# Nanobody variants against a Mycenaceae glutathione transferase

The nanobody covered a largely helical surface of a glutathione transferase from Mycenaceae, comprising a polar segment near the N terminus, a tryptophan-bearing stretch, an aromatic helix end and part of the C-terminal helix. All structures and outcomes here were predicted computationally, not measured, and real binding may differ.

Target sequence: MTLKVHGHPQSTSTRRVLLILKEKKIPYELISIDWAVAQHKQPEWLQFHPFAQIPYIEDDGFVLYESRAIARYLVAAYPEEGPVLIPAAEAGVKAHALFEQAVAVEAFNFDPTVAAILTERLYKPFAGLTPDEAQVAVLVGQLETKLAGYERILTHSKYLTGEEVTLADLFHVPFLSLFGAGKIDVLTDEEKAKKWPNVVRYVHWLASRRYLIHIDRWANDLLEREASKSI

Starting nanobody: DVQLVESGGGLVQPGGSLRLSCAASGFIFSRFSMGWFRQAPGKEREFIGSISSKSGSTFYAVSEKGRFTISRDNSKNTLYLQMNSLRPEDTAVYYCAAFFMMFDIEIEYWGQGTLVTVSS

Modelled complex:
């Protein structure tokens, strides 16, 4: 049976799963859900995702939710193809601990801050709501504080865990791909970017990976049209 | 300034029909998926059905099985619920809801509800 992803092409969490599927060359079918509340609020959906969210996968009867957990499952279950993105089982406790630290860095220091900025600058205008610009200023300041932390890490290592790329690095890609649409210029404005040269180098490499998130032409065209409409 | 205002509720006899409306303002209506819910006294709020923001595709609770029809008119910022073959167990407060999900960010707005009473 072909692996099924129950999600949506505009979902950053779904895109995180799709990126790994592409990196590992795993055949899959994207089953796009309507954003309608009821489909993921029905008892049948809650058996697959207890928090009524997307995505979840079905892999030959095995059901799993949480995009970061799904990604770890995929690299472990399909080890033969693509890059090695987690420490090998025999790499020892310290290597695995550093990987877990890097995953936590992304999940708690990058994702929430960027998501909050995008809510104000992308979602609200798109929905016809007014951004809270005072809040945006606070959030951008918080993001810059986090980027300073990233710069301290990346001054001494090529990737978050050291010299090898892992899932922790790739988990940034879906949100990084929205910096342009969200008008987040902290890494592209000439003067601002000078504050963290190693983050800029790192993000440029990660940004090239968005080509691996295969979304059908309709979904890509729709996202670009919606993001480019006046706000 | 987001508002969802339901109307069209009232008393109807079993077997009758009602059409509920939900007037929306304060957001770009065409970009929100819309749904109808109901809540009978002492019960949890129950999903009736929803309609996609873009395709107009509809999704209905299994319990409805063809008695209710959801539609929307984006030019009027209005959501509709056509209810046919009404039964006493359809007695409830009916709520309009608007949902927006993008980039895993979900926001929802709810109306105050309109009462539908089905009794002889």

Numbering is sequential along each chain and follows no antibody scheme. Initially, the binder's CDR1 loop lay against target F126, A127 and G128, CDR2 touched target Q42, and CDR3 reached from target S11 to F126. Each mutant was made from, and compared with, the best design so far, called the working design.

## 1. Position 100

Changing F to L at position 100 strengthened the modelled interaction, and this mutant became the working design. Both side chains in this CDR3 position rested on target F126 and A127. Binder M102 gained a backbone hydrogen bond to target Y123, while binder F103 lost contact with target L223. The smaller leucine may have let the loop settle differently.

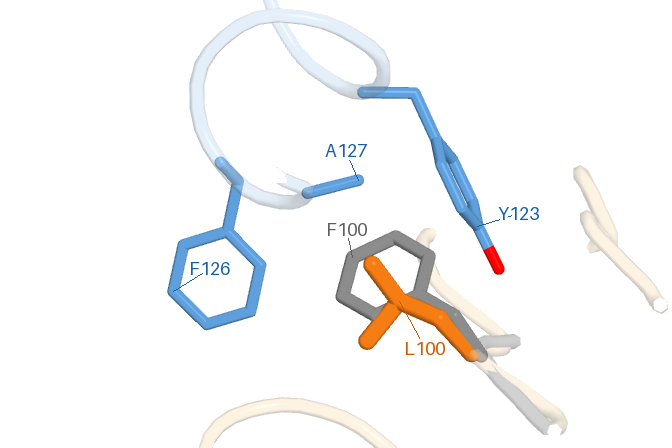
F to L at position 100, with the old side chain gray, the new one orange, and target Y123, F126 and A127 blue. Here and below, any dashes link polar atoms that lie close in one sampled model; some don't hold up in repeat predictions, and the text doesn't count them.

## 2. Position 107

With I to Y at position 107, the modelled interaction was essentially unchanged, and isoleucine stayed. Tyrosine extended this CDR3 contact from target Y123 to K124, A127 and L129, and hydrogen-bonded to the K124 backbone. However, binder M102 lost its bond to target Y123, possibly cancelling the benefit.

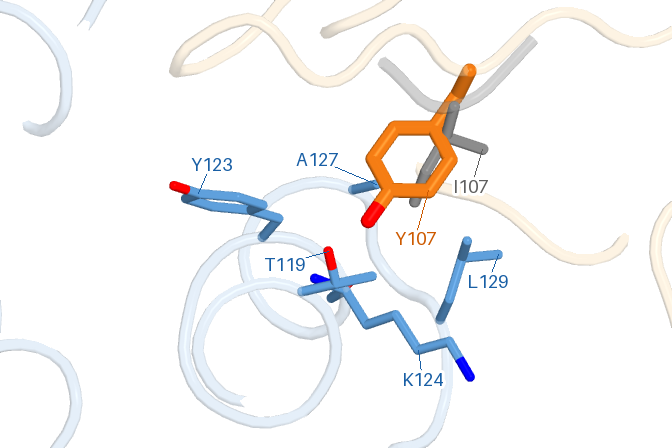
I to Y at position 107, beside target Y123, K124, A127 and L129.

## 3. Positions 28, 33 and 101

Combining I to R at position 28, S to K at position 33 and M to R at position 101 made the modelled interaction far weaker, and none was kept. In CDR1, I28 had lain against target A127 and G128, and S33 had grazed target W35 and A36. In CDR3, M101 had contacted target W35 and H40. The mutant could not be placed reliably. Positive charges may suit these mostly nonpolar patches poorly.

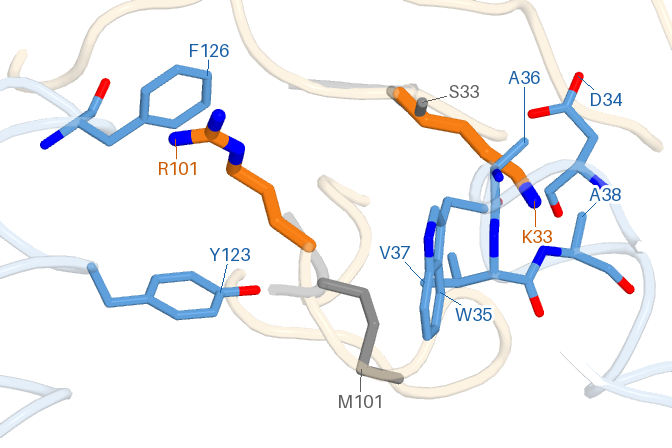
M to R at position 101 and S to K at position 33, superimposed on the earlier pose near target W35, A36 and V37.

## 4. Positions 99, 102 and 107

Together, F to L at position 99, M to L at position 102 and I to H at position 107 made the modelled interaction far stronger. All three CDR3 mutations entered the working design. Position 99 exchanged target V37 for A38. Binder L102 kept target Y123 and F126 and added L122 and L223, and binder F103 regained target L223 but left T12. A backbone hydrogen bond to target Y123 disappeared at position 102 and appeared at 107. Better filling of the hydrophobic patch plausibly helped, although no mutation was tested alone.

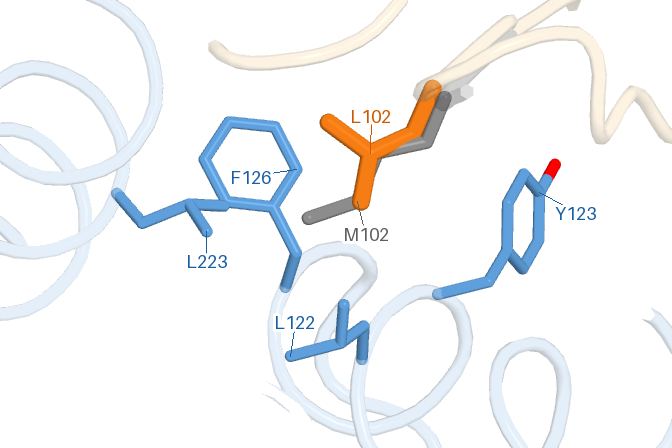
M to L at position 102, among target L122, Y123, F126 and L223.

## 5. Positions 52, 101 and 104

The mutant carrying S to Y at position 52, M to L at position 101 and D to N at position 104 had a far weaker modelled interaction and was discarded. No dependable pose emerged. Previously, S52 in CDR2 had met target A36, binder M101 had met target W35 and H40, and binder D104 had hydrogen-bonded to target S11, T12 and S13. Aspartate's charge suits such a helix start, so its removal may have contributed.

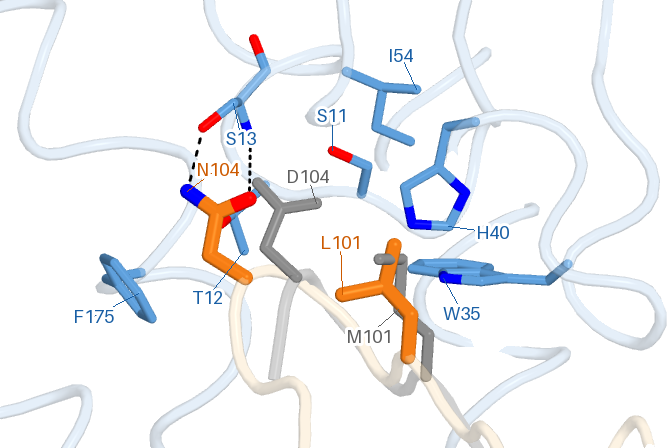
D to N at position 104 and M to L at position 101, with target S11, T12, S13, W35 and H40.

## 6. Positions 53, 100 and 102

S to T at position 53, L to Y at position 100 and L to F at position 102 greatly weakened the modelled interaction and were dropped. Position 53 lost its faint contact with target A36. Binder Y100 lost target A127 and the backbone bond to target Y123, whereas binder F102 added target L222. The aromatic rings may have crowded CDR3, though their effects were not separated.

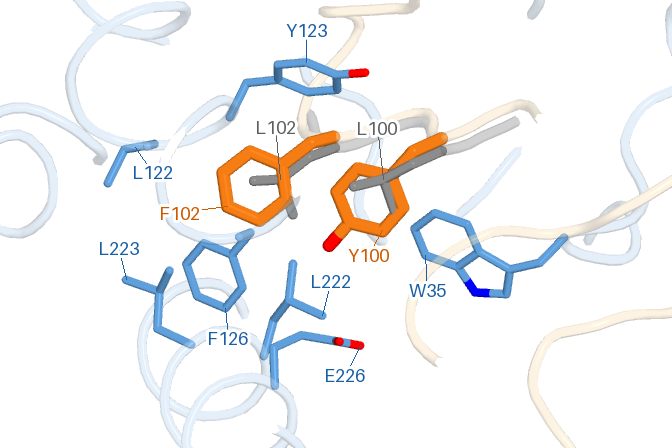
L to F at position 102 and L to Y at position 100, near target Y123, F126, L222 and L223.

## 7. Position 53

S to N at position 53 left the modelled interaction about level, so serine remained. Either CDR2 residue only brushed target A36, suggesting that neither side chain contributed much.

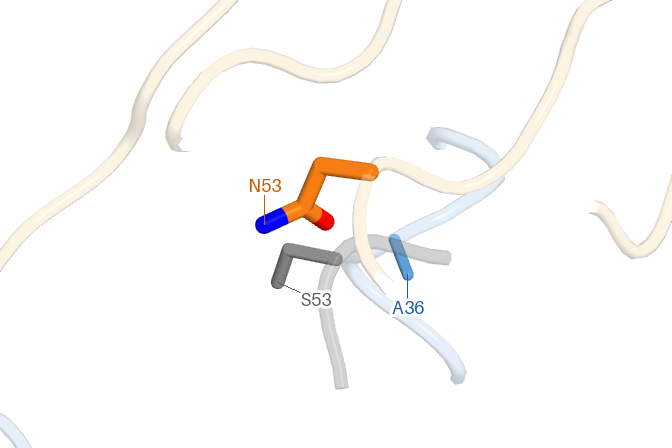
S to N at position 53, next to target A36.

## 8. Positions 28, 101 and 107

After I to T at position 28, M to N at position 101 and H to Y at position 107, the modelled interaction became much weaker, and the working design stood. The pose shifted. Binder T28 and N101 had no consistent partners, Y107 bonded to target H204 instead of Y123, and binder L102 and F103 both left target L223. Because tyrosine at 107 had been tolerated earlier, the two lost hydrophobic side chains seemed the likelier cause.

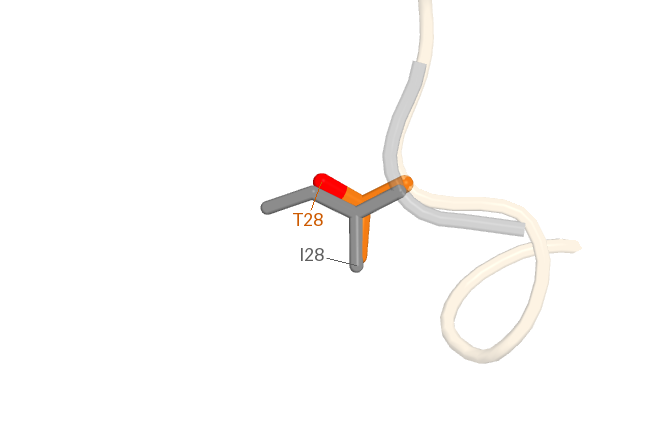
I to T at position 28, with the old binder superimposed on the new pose and no target residue near enough to draw.

## 9. Position 105

I to T at position 105 made little difference to the modelled interaction and was not adopted. This CDR3 residue kept target T119 and Y123 but lost L118, a contact that was apparently dispensable.

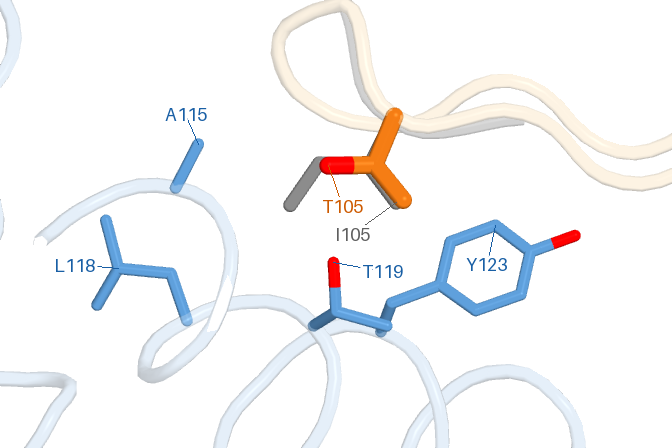
I to T at position 105, facing target L118, T119 and Y123.

## 10. Positions 31, 51 and 100

R to I at position 31, I to M at position 51 and L to W at position 100 gave a far weaker modelled interaction and were rejected. In CDR1, R31 had hydrogen-bonded to the backbones of target F126 and E226 and formed a salt bridge with E226, whereas isoleucine merely skimmed target F126 and A127. Position 51 stayed peripheral and binder W100 retained leucine's contacts, pointing tentatively to position 31.

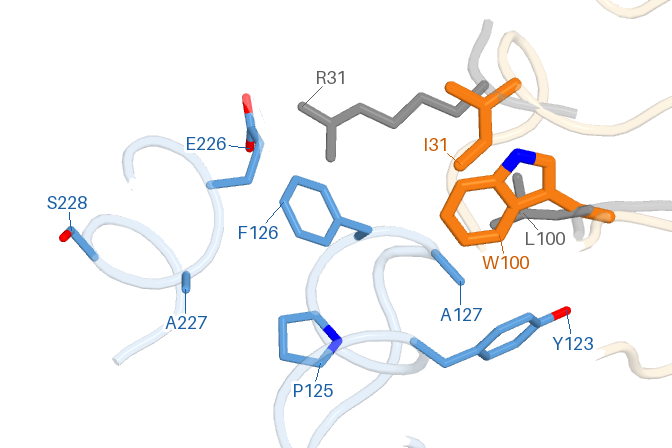
L to W at position 100 and R to I at position 31, with target Y123, F126, A127 and E226.

## 11. Position 104

D to Y at position 104 weakened the modelled interaction, so aspartate was retained. Tyrosine lay against target T12, A115, L118 and F175 and bonded to the A115 backbone, but gave up the hydrogen bonds to target S11, T12 and S13. The added packing apparently could not replace that polar network.

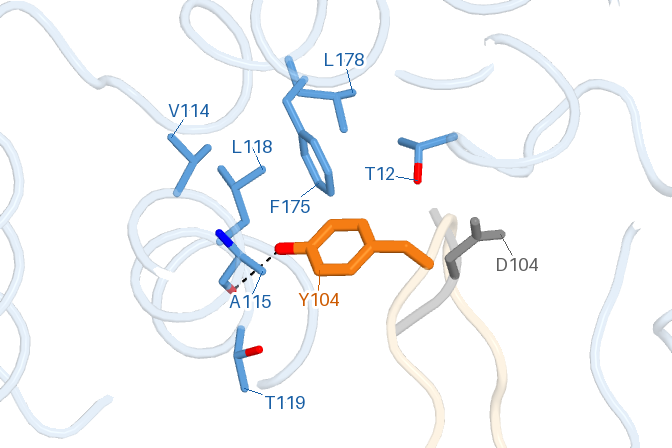
D to Y at position 104, among target T12, A115, L118 and F175.

## 12. Positions 52, 102 and 109

With S to W at position 52, L to R at position 102 and Y to F at position 109, the modelled interaction weakened sharply, and nothing was carried forward. The mutant's placement was uncertain. Binder Y109 had been marginal, but arginine introduced charge where leucine had nestled among target L122, Y123, F126 and L223, a probable penalty. Tryptophan may also have been too bulky beside target A36.

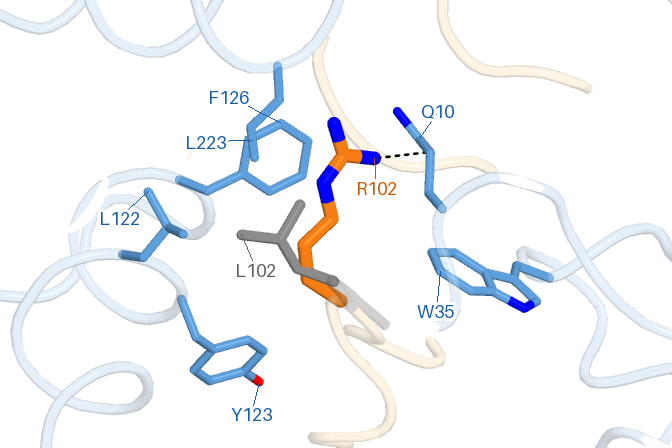
L to R at position 102, near target L122, Y123, F126 and L223.

## 13. Position 31

On its own, R to L at position 31 made the modelled interaction far weaker, and arginine stayed. Leucine still touched target F126 but could form neither arginine's hydrogen bonds nor its salt bridge. A new bridge from binder K54 to target E226 did not compensate, suggesting that the bonds to the target backbone mattered beyond charge alone.

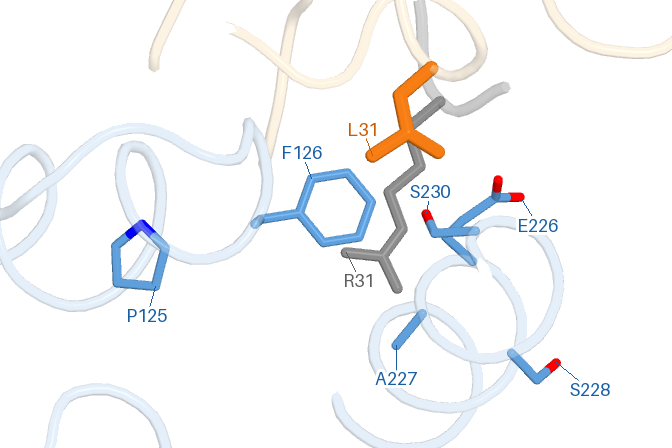
R to L at position 31, beside target F126 and E226.

## 14. Position 50

S to R at position 50 yielded a stronger modelled interaction and joined the working design. In CDR2, serine had grazed target V37, and arginine only brushed target V37, A38 and K41, which hardly explained the gain. The effect may have been indirect: binder F47 met target P43, binder S52 met target V37, and a backbone bond from binder S53 to target A36 replaced one from binder S33.

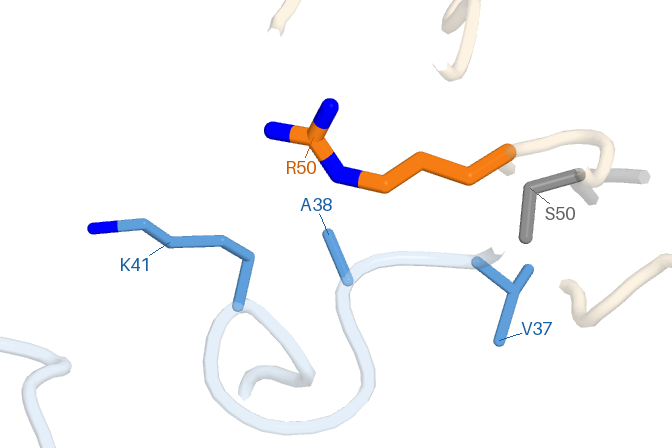
S to R at position 50, near target V37, A38 and K41.

## The resulting design and the target's preferences

The best design carried R50, L99, L100, L102 and H107, and its modelled interaction was far stronger than the starting one, with a confidently predicted interface.

Final sequence: DVQLVESGGGLVQPGGSLRLSCAASGFIFSRFSMGWFRQAPGKEREFIGRISSKSGSTFYAVSEKGRFTISRDNSKNTLYLQMNSLRPEDTAVYYCAALLMLFDIEHEYWGQGTLVTVSS

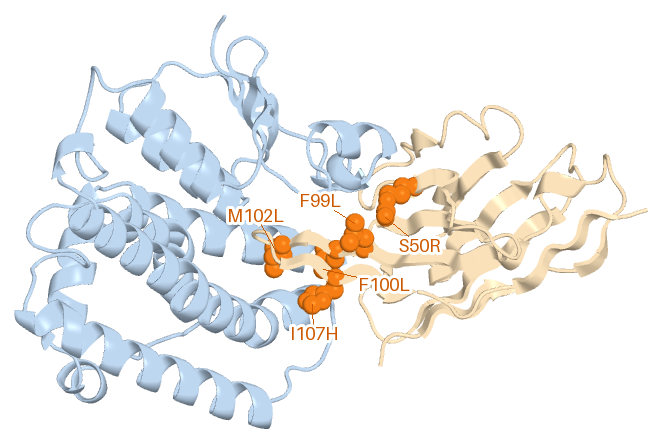
The whole final complex, with the target pale blue, the binder pale orange and side chains differing from the start as orange spheres.

The predictions favored two polar anchors on the binder: arginine at 31, bonding to the backbones of target F126 and E226, and aspartate at 104, bonding to target S11, T12 and S13. Between them, they favored leucines at 100 and 102 against the hydrophobic patch around target Y123 and F126. Nonpolar binder residues I28, M101 and F103 supplied further packing, H107 contacted target Y123, and arginine was preferred at 50. Positions 53 and 105 tolerated small polar replacements. The changes to avoid were removal of either anchor and, less certainly because they came in combinations, large aromatics at 100 and 102 or charged and polar side chains at 28, 101 and 102.